Client: I have two sequences to work from. The target is the sister chromatid cohesion protein pds5-like, from Mesangiospermae, possibly a single domain of it: MSSSEQELEEQLKETGNSLLNTPSATDELLKLLDDANDLLDNVEQGPPRSMQDALLPLMKALISNELLRHSDVDVKLSVASCLTQITRITAPDAPYDDERMKV
The binder is a nanobody, and this is the starting design, our first parent sequence: EVQLVESGGGLVQPGGSLRLSCAASGRTSSIGIFGWFRQAPGQEREFVALIAWAIGWTDYSDSAKGRFTISRDNAKNTVYLQMNSLKPEDTGVYFCAAFYARRPDLSYWGQGTQVTVSS

The predicted pose of the binder on its target:
Amino acid sequence: MSSSEQELEEQLKETGNSLLNTPSATDELLKLLDDANDLLDNVEQGPPRSMQDALLPLMKALISNELLRHSDVDVKLSVASCLTQITRITAPDAPYDDERMKV
Amino acid sequence: EVQLVESGGGLVQPGGSLRLSCAASGRTSSIGIFGWFRQAPGQEREFVALIAWAIGWTDYSDSAKGRFTISRDNAKNTVYLQMNSLKPEDTGVYFCAAFYARRPDLSYWGQGTQVTVSS
């Protein structure tokens, strides 16, 4: 595993953990979601196990009711973008079951 | 380049239903998110419904929840908005929007279709 992949894994974990403690300020939340989108853009489909583990905090945060049903439309778009990228990364496996996505 | 064409608007009585369609054409493979927005005269355009195409996740404005349903037809490259229990305050021009999955700040918009709810 390269040092750049180790850095990506650490940033993914940090960003996911920050989103698990969702900022109350919409500007801060949007910045974190933009950071998450940029990090996810660097993850290829079918990643190794260490990268899969690094994604878990972010994947959990994105389907929390607070993010998944956020009222701000820009937050909704950023969450949708992150979920779309996660679907690409985990394909052909589904990242979540249908019941989790209905919350 | 993506083109979106809305259809299905019209005049309907309060309590009635309409189904809007949004046909997408062009280079749609990069589009991951579709939405419906509406604008009444003198008002800002407001969010109605959103669908993340690949994962099937949907979300709605408070005013749309329980009355409107966004859906997709992959074979027709078409997004729908089923609108039930329509109220006069639903009157406006309804726009379909498409957003890039990796750049959701980049978007395409249709021309809009008029929905009028009046007795």
């Amino acid at each position: 595993m390269s040092s750049s992949e180790q850095e990506l894994e650490e940033q993914l974990k940090e960003t996911g953990n920050s989103l698990l403690n969702t900022p109350s300020a919409t500007d801060e939340l949007l910045k974190l979601l933009d950071d998450a989108n940029d990090l996810l853009d660097n993850v290829e489909q079918g990643p190794p196990r260490s990268m899969q583990d690094a994604l878990l905090p972010l994947m959990k945060a994105l389907i929390s009711n607070e993010l998944l049903r956020h009222s701000d439309v820009d937050v909704k778009l950023s969450v949708a973008s992150c979920l779309t990228q996660i679907t690409r990364i985990t394909a052909p496996d589904a990242p979540y079951d249908d019941e989790r996505m209905k919350v | 380049e993506v083109q979106l064409v809305e259809s299905g608007g019209g005049l309907v009585q309060p309590g009635g239903s309409l189904r809007l369609s949004c046909a997408a054409s062009g280079r749609t493979s990069s589009i991951g998110i579709f939405g419906w927005f509406r604008q009444a005269p003198g008002q800002e355009r407001e969010f109605v419904a959103l669908i993340a195409w690949a994962i099937g996740w949907t979300d709605y404005s408070d005013s749309a929840k329980g009355r409107f349903t966004i859906s997709r037809d992959n074979a027709k490259n078409t997004v729908y908005l089923q609108m039930n229990s329509l109220k006069p305050e639903d009157t406006g021009v309804y726009f379909c929007a498409a957003f890039y999955a990796r750049r959701p700040d980049l978007s395409y918009w249709g021309q809009g279709t008029q929905v009028t709810v009046s007795s």
Where do the two meet?

Consultant: On the target's helices, in the predicted complex. Residues are counted straight along each chain. Every statement here about structure or binding comes from computation; nothing has been measured.

The middle of the site is largely nonpolar. The binder's Trp57, in CDR2, lies against the target's Leu68, Ala80, Leu83 and Met101, and its neighbour Ile55 reaches Leu83, Tyr96 and Met101. Leu50, also in CDR2, covers the target's Lys76 and Leu77. From CDR1, Ile33 touches Ala80 and Ser81. Framework residues Phe37 and Phe47 rest on Val73, with Phe47 also touching Lys76.

Charge matters towards the edges. Binder Asp59 forms a salt bridge with target Lys76, and binder Arg102, in CDR3, forms one with target Asp41. Also in CDR3, Phe99 sits on Leu77, Ala101 touches Thr84 and makes a backbone hydrogen bond to Ser81, and Pro104 meets Ser81.

Client: Start with CDR3. Tell me whether Y100P affects how the binder binds the target.

Consultant: It doesn't appear to: predicted binding is about the same, and the parent sequence stays as it is. Tyr100 has no steady contact with the target, and neither does Pro100. A side chain that takes no part in the interface probably has little to lose.

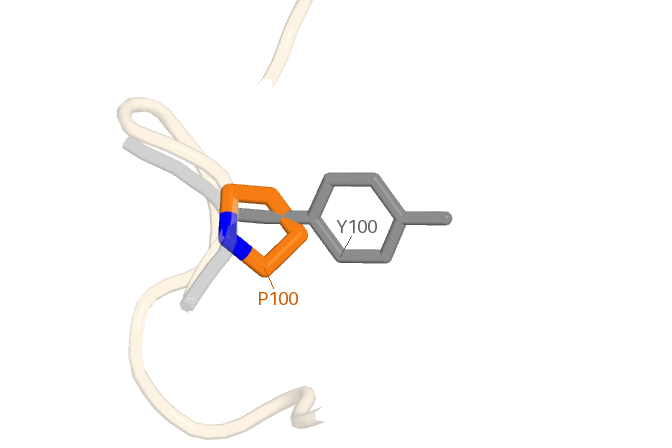
Close-up of Y100P, with the old side chain in gray and the new one in orange; no target residue (blue) is close enough to be drawn. These views use one predicted model apiece and draw its polar contacts as dashes; a bond that most other predictions lack is treated as absent in the text.

Client: Does T58Q, in CDR2, impair binding of this binder to the target?

Consultant: No; predicted binding is left intact, though not improved, so the parent sequence is unchanged. Thr58 has no steady contact, while Gln58 makes a backbone hydrogen bond to the target's Arg69. Around it, binder Tyr60 gains Val103, Ile33 trades Ser81 for Leu77, and Asp59 loses its packing against Lys76. These small gains and losses may simply offset one another.

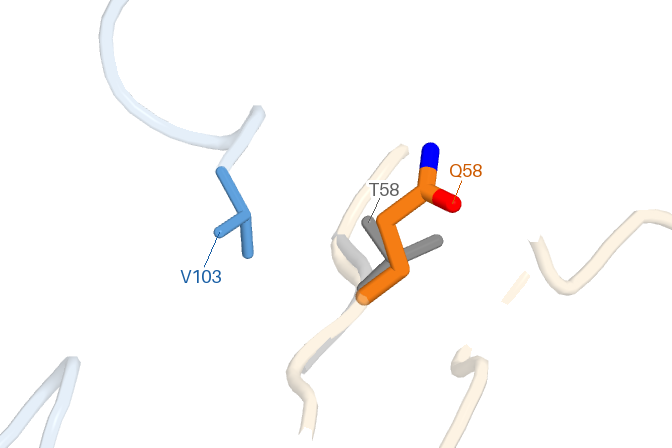
Close-up of T58Q, with the target's Val103.

Client: True or false: D59I would cost the binder some of its binding to the target.

Consultant: True, and the predicted loss is large. The parent sequence keeps Asp59. That residue both touches target Lys76 and pairs with its charge; Ile59 still touches Lys76 but cannot form the salt bridge. Trp57 gains a side-chain hydrogen bond to the backbone of Met101, which evidently doesn't compensate. The likely reason is the missing negative charge opposite a lysine.

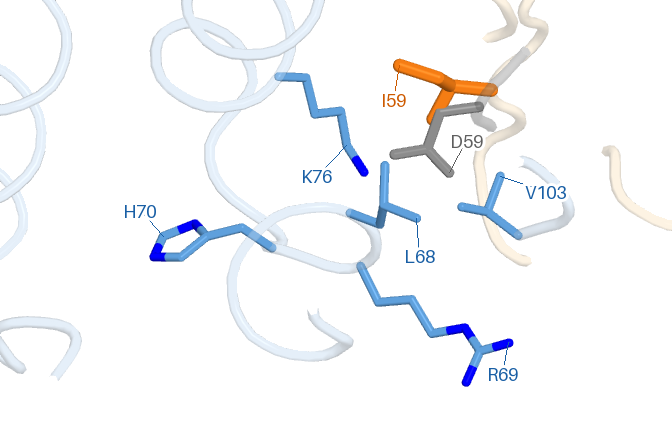
Close-up of D59I, with the target's Leu68, Arg69, His70, Lys76 and Val103.

Client: Now a double mutation, D59Q with F99L. Tell me whether the pair affects binding.

Consultant: It seems to: binding is predicted to weaken greatly, and the parent sequence stands. Before the change, Asp59 holds Lys76 and Phe99 covers Leu77. Afterwards neither new side chain is placed reliably, so their contacts can't be read. Glutamine is polar but uncharged, so losing the salt bridge may contribute, but this design can't divide the blame between the two positions.

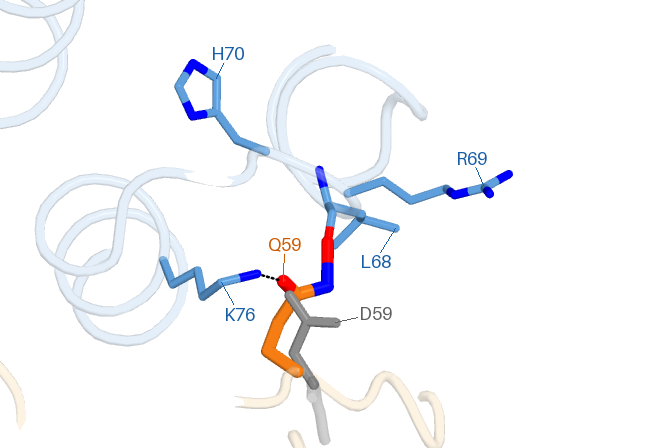
Close-up of D59Q, from the design that also carries F99L, with the target's Leu68, Arg69, His70 and Lys76.

Client: Does G32A, in CDR1, impair binding?

Consultant: Yes, predicted binding is badly impaired, so Gly32 stays in the parent sequence. Gly32 only grazes the target's Thr84, whereas Ala32 makes fuller contact with it. The contacts therefore don't explain the loss. One possibility is that even a methyl group is too large here.

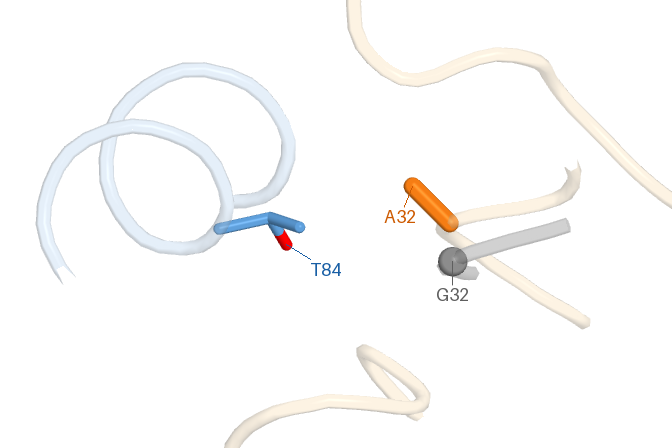
Close-up of G32A, with the target's Thr84.

Client: True or false: R102K, in CDR3, would cost the binder some of its binding.

Consultant: False; binding is predicted to improve, and Lys102 enters the parent sequence. Arg102 pairs with target Asp41 but also sits near the like charge of target Arg88. Lys102 keeps both the packing and the salt bridge with Asp41, adds a backbone hydrogen bond to Asn37, and no longer shows the clash of charge with Arg88. Relief from that repulsion is a plausible reason for the gain.

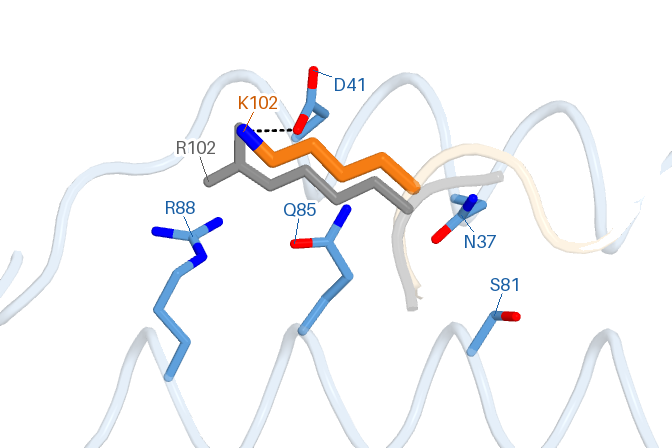
Close-up of R102K, with the target's Asn37, Asp41, Ser81, Gln85 and Arg88.

Client: With Lys102 in place, tell me whether L50W together with K102Y affects binding.

Consultant: It seems to: binding is predicted to weaken greatly, and the parent sequence keeps Leu50 and Lys102. Leu50 covers target Lys76, while Lys102 holds Asp41 and reaches Asn37 through its backbone. Neither Trp50 nor Tyr102 settles into a dependable position. Tyrosine lacks the positive charge that pairs with Asp41, which may hurt, but the tryptophan could be equally responsible.

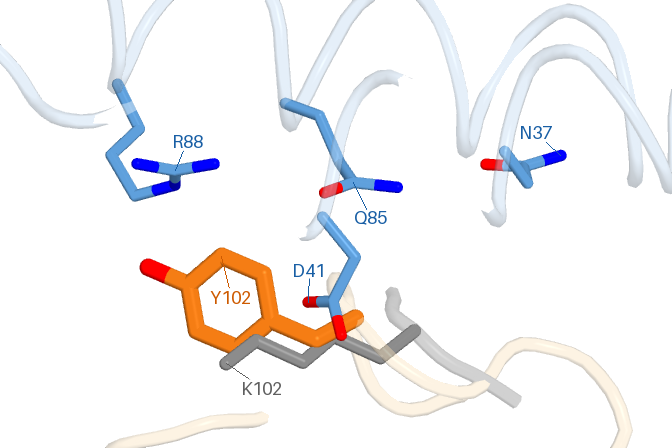
Close-up of K102Y, from the design that also carries L50W, with the target's Asn37, Asp41, Gln85 and Arg88.

Client: Does G32A combined with T58G impair binding?

Consultant: Yes, predicted binding is plainly impaired, and the parent sequence is unchanged. Ala32 again makes fuller contact with Thr84 than Gly32 does. Thr58, which in this parent sequence has a backbone hydrogen bond to Arg69, gives way to a Gly58 with no steady contact. Elsewhere, Asp59 loses its salt bridge with Arg69, Lys102 its backbone bond to Asn37, and Pro104 its contact with Ser81; Ile33 gains Leu77. G32A alone is also predicted to be harmful, so it may account for much of this, but the share due to T58G is unknown.

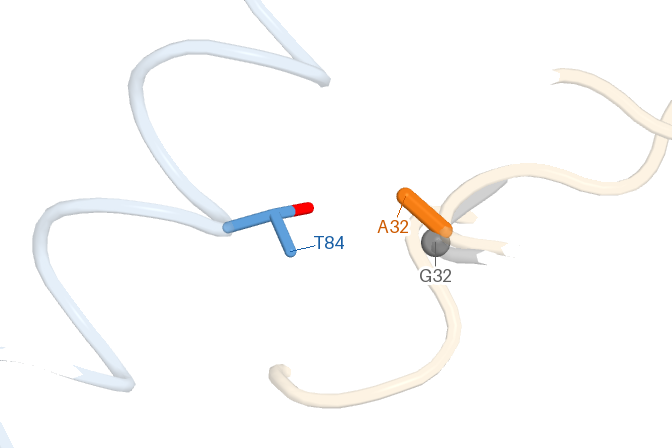
Close-up of G32A, from the design that also carries T58G, with the target's Thr84.

Client: True or false: I55S with A101Y would cost the binder some of its binding.

Consultant: True, and the predicted loss is large; both mutations are left out of the parent sequence. Ile55 packs against the target's Tyr96 and Met101, while Ser55 only skims Thr87. Tyr101, by contrast, keeps Ala101's backbone bond to Ser81 and its contact with Thr84, and adds a backbone bond to Asn37 and packing on Gln85. Trp57 loses Val79, Thr58 loses its backbone bond to Arg69, and binder Lys65 comes near that arginine's like charge. Putting a small polar side chain at a nonpolar spot may be the main cost, though the two mutations aren't separated.

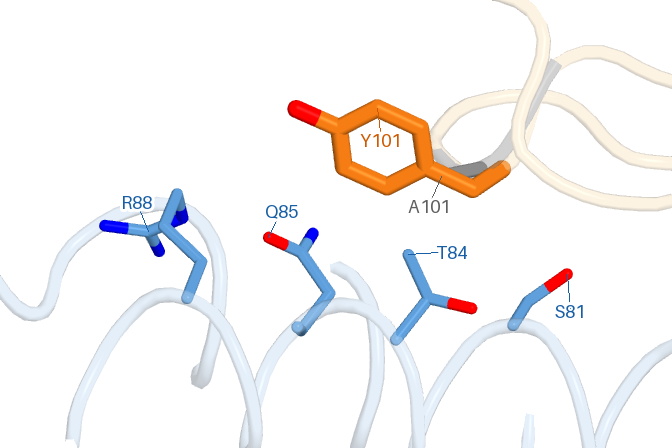
Close-up of A101Y, from the design that also carries I55S, with the target's Ser81, Thr84, Gln85 and Arg88.

Client: Back to position 59. Tell me whether D59Y affects binding.

Consultant: It seems to: binding is predicted to weaken greatly, so Asp59 remains in the parent sequence. There it forms salt bridges with both Arg69 and Lys76 of the target. Tyr59 has no trustworthy placement, so its own contacts are uncertain. What is certain is that tyrosine brings no negative charge to offer two basic residues, which probably explains the loss.

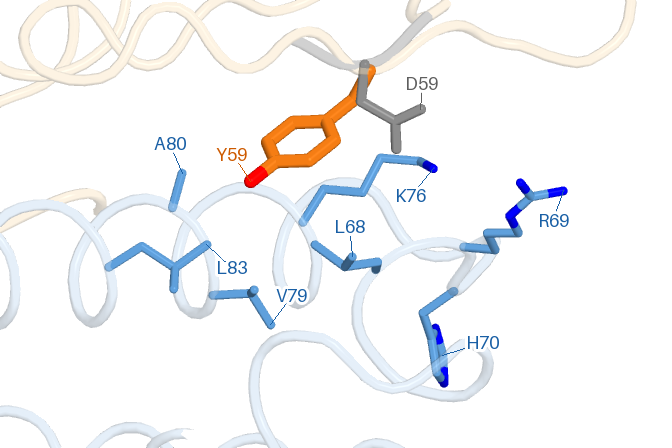
Close-up of D59Y, with the target's Leu68, Arg69, His70, Lys76, Val79, Ala80 and Leu83.

Client: Does A54Q with W57R, both in CDR2, impair binding?

Consultant: Yes, predicted binding is plainly impaired, and the parent sequence stays put. Trp57 covers Leu68, Val79, Ala80, Leu83 and Met101. Arg57 keeps none of that packing and has only a side-chain hydrogen bond to the backbone of Leu68. Gln54 touches Thr84 where Ala54 touches Thr87. Nearby, Ile55 gives up Tyr96 for Leu83 and Thr87, Ile33 gains Leu77, and the links from Thr58 and Asp59 to Arg69 disappear. A charged side chain suits a nonpolar patch poorly, a likely reason for the loss, although A54Q isn't tested alone.

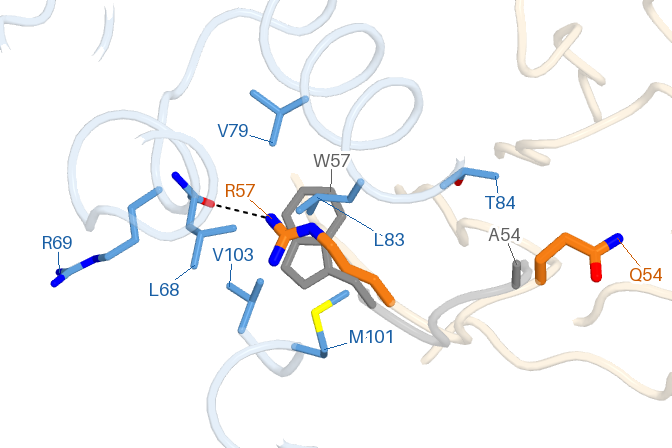
Close-up of W57R and A54Q, with the target's Leu68, Arg69, Val79, Leu83, Thr84, Met101 and Val103.

Client: True or false: A101V, in CDR3, would cost the binder some of its binding.

Consultant: False; binding is predicted to improve, and Val101 joins Lys102 in the parent sequence. Ala101 touches Thr84 and has a backbone bond to Ser81. Val101 keeps both, adds a backbone bond to Asn37, and also packs on Ser81 and Gln85. Nearby, Ile55 moves from Tyr96 to Leu83 and Thr87, Pro104 from Ser81 to Leu77, and Trp57 loses Val79. The gain may come from valine's larger nonpolar surface.

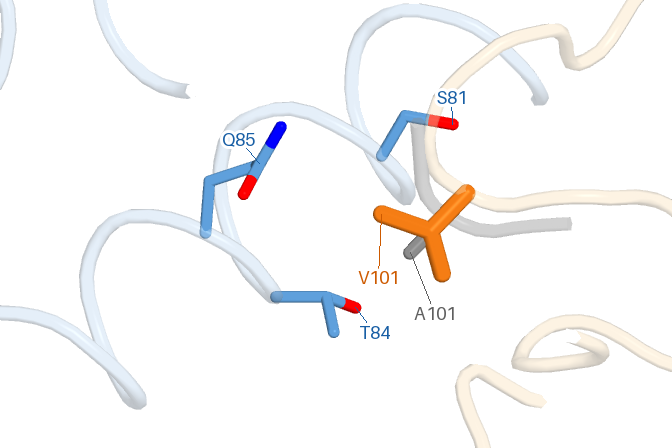
Close-up of A101V, with the target's Ser81, Thr84 and Gln85.

Client: Tell me whether L50G with A52G, again in CDR2, affects binding.

Consultant: It seems to: binding is predicted to weaken greatly, and the parent sequence keeps Leu50 and Ala52. Leu50 packs on Lys76, while Ala52 lies only at the fringe of Ala80 and Thr84. Neither glycine is placed with confidence. Stripping away nonpolar side chains probably costs contact, but the pair can't show which position matters more.

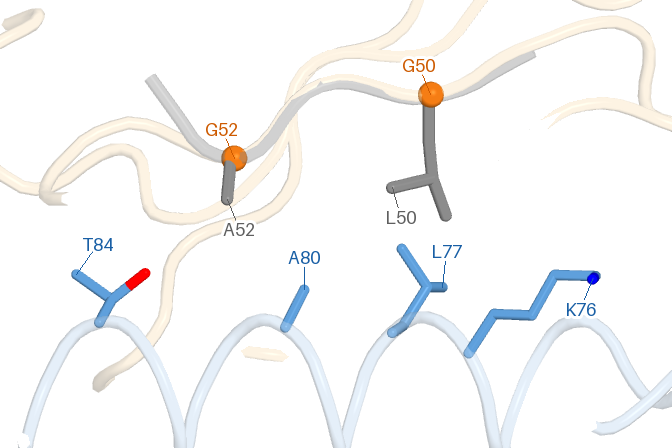
Close-up of L50G and A52G, laid onto the earlier design's pose, with the target's Lys76, Leu77, Ala80 and Thr84.

Client: Does F99W, in CDR3, impair binding?

Consultant: Yes, predicted binding is plainly impaired, so Phe99 stays in the parent sequence. Trp99 still packs on Leu77, as Phe99 does, and Leu50 gains that same residue. But Ile55 loses Thr87, and Trp57 loses Leu83 and Met101. The bulkier ring may disturb its surroundings.

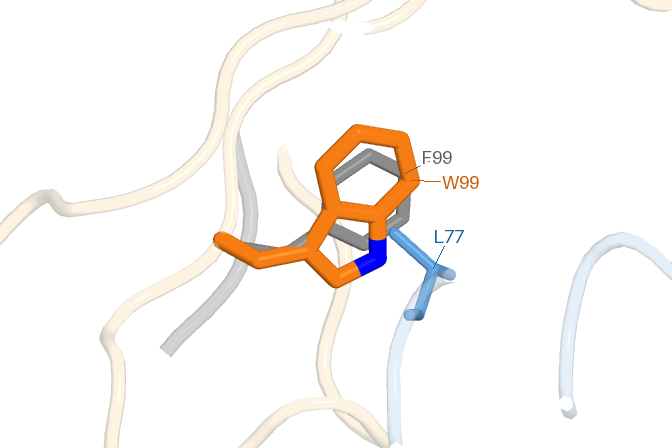
Close-up of F99W, with the target's Leu77.

Client: True or false: F99I would cost the binder some of its binding.

Consultant: True, with a large predicted loss; the parent sequence is unchanged. Ile99 also reaches Leu77, yet Phe37 loses Val73, Lys102 loses its backbone bond to Asn37, and Ile55 exchanges Leu83 for Met101. Isoleucine is nonpolar but has no aromatic ring, which may be what this spot misses.

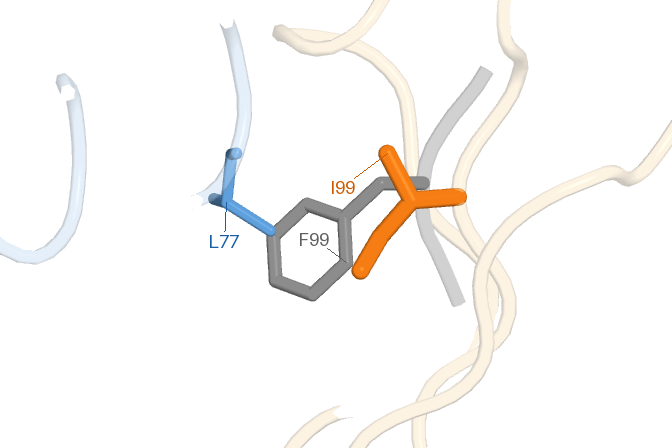
Close-up of F99I, with the target's Leu77.

Client: Tell me whether F99L, now by itself, affects binding.

Consultant: It seems to: binding is predicted to weaken greatly, and Phe99 stays in the parent sequence. Leu99 keeps the contact with Leu77, but Val101 loses its backbone bond to Asn37 and its packing on Ser81, and Lys102 also loses its backbone bond to Asn37. Again the absent ring is a reasonable suspect. This shows F99L is predicted to be harmful without any change at position 59.

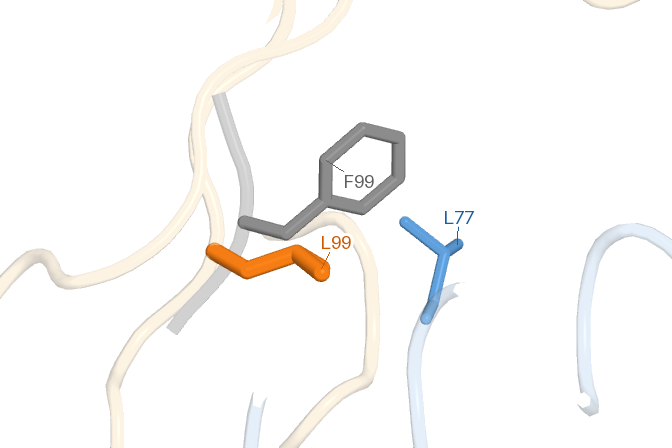
Close-up of F99L, with the target's Leu77.

Client: Does I31V, in CDR1, together with W57Y, in CDR2, impair binding?

Consultant: No, it is predicted to improve binding, and both mutations enter the parent sequence. Neither Ile31 nor Val31 has a steady contact with the target. Tyr57 packs on the same Leu68, Ala80, Leu83 and Met101 as Trp57. Tyrosine's aromatic ring plausibly preserves that packing, but the contacts don't explain why binding should improve, and the pair doesn't show which mutation helps.

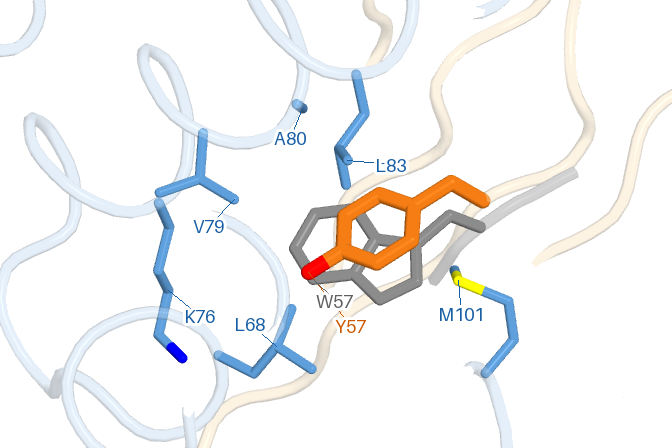
Close-up of W57Y, from the design that also carries I31V, with the target's Leu68, Lys76, Val79, Ala80, Leu83 and Met101.

Client: Which design is the best overall, then?

Consultant: The one just described. It carries I31V, W57Y, A101V and R102K, and is predicted to bind far better than the starting design: EVQLVESGGGLVQPGGSLRLSCAASGRTSSVGIFGWFRQAPGQEREFVALIAWAIGYTDYSDSAKGRFTISRDNAKNTVYLQMNSLKPEDTGVYFCAAFYVKRPDLSYWGQGTQVTVSS

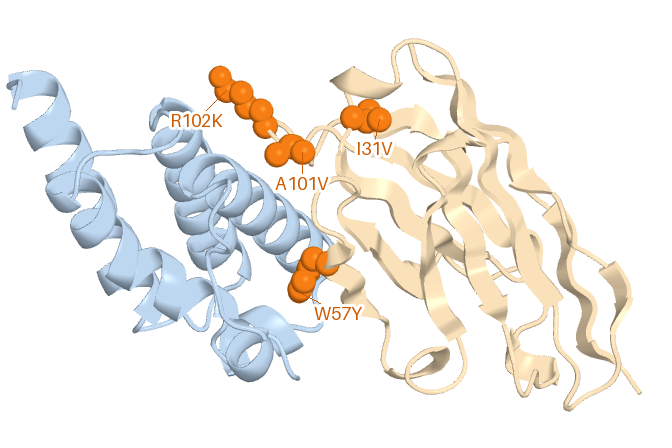
The whole final complex, with the target in pale blue, the binder in pale orange, and the side chains that differ from the start as orange spheres.

Client: What does this target want from a binder?

Consultant: The predictions favor a nonpolar centre flanked by well-matched charges.

At position 59, keep the aspartate facing Lys76: isoleucine and tyrosine are each predicted to be very costly, and glutamine fares no better alongside F99L. At 102, use a positive charge for Asp41, with lysine favored over arginine near Arg88.

At 99, keep phenylalanine on Leu77. Leucine, isoleucine and tryptophan all retain that contact, yet all are predicted to be worse, so touching Leu77 isn't enough. At 57, favor an aromatic side chain over Leu68, Ala80, Leu83 and Met101; arginine looks unsuitable, though it is tested only with A54Q. At 101, valine is favored over alanine; tyrosine's effect is hidden by I55S.

Nonpolar side chains also seem sensible at 50 and 55, but the evidence there comes only from paired mutations. Ile33, Phe37 and Phe47 add nonpolar contacts and are untested. Keep glycine at 32, even though the contacts don't say why. Positions 58 and 100 look more forgiving, since T58Q and Y100P are both predicted to be neutral.

Above all, avoid removing the charge at 59, or judging a mutation only by whether its own contact survives.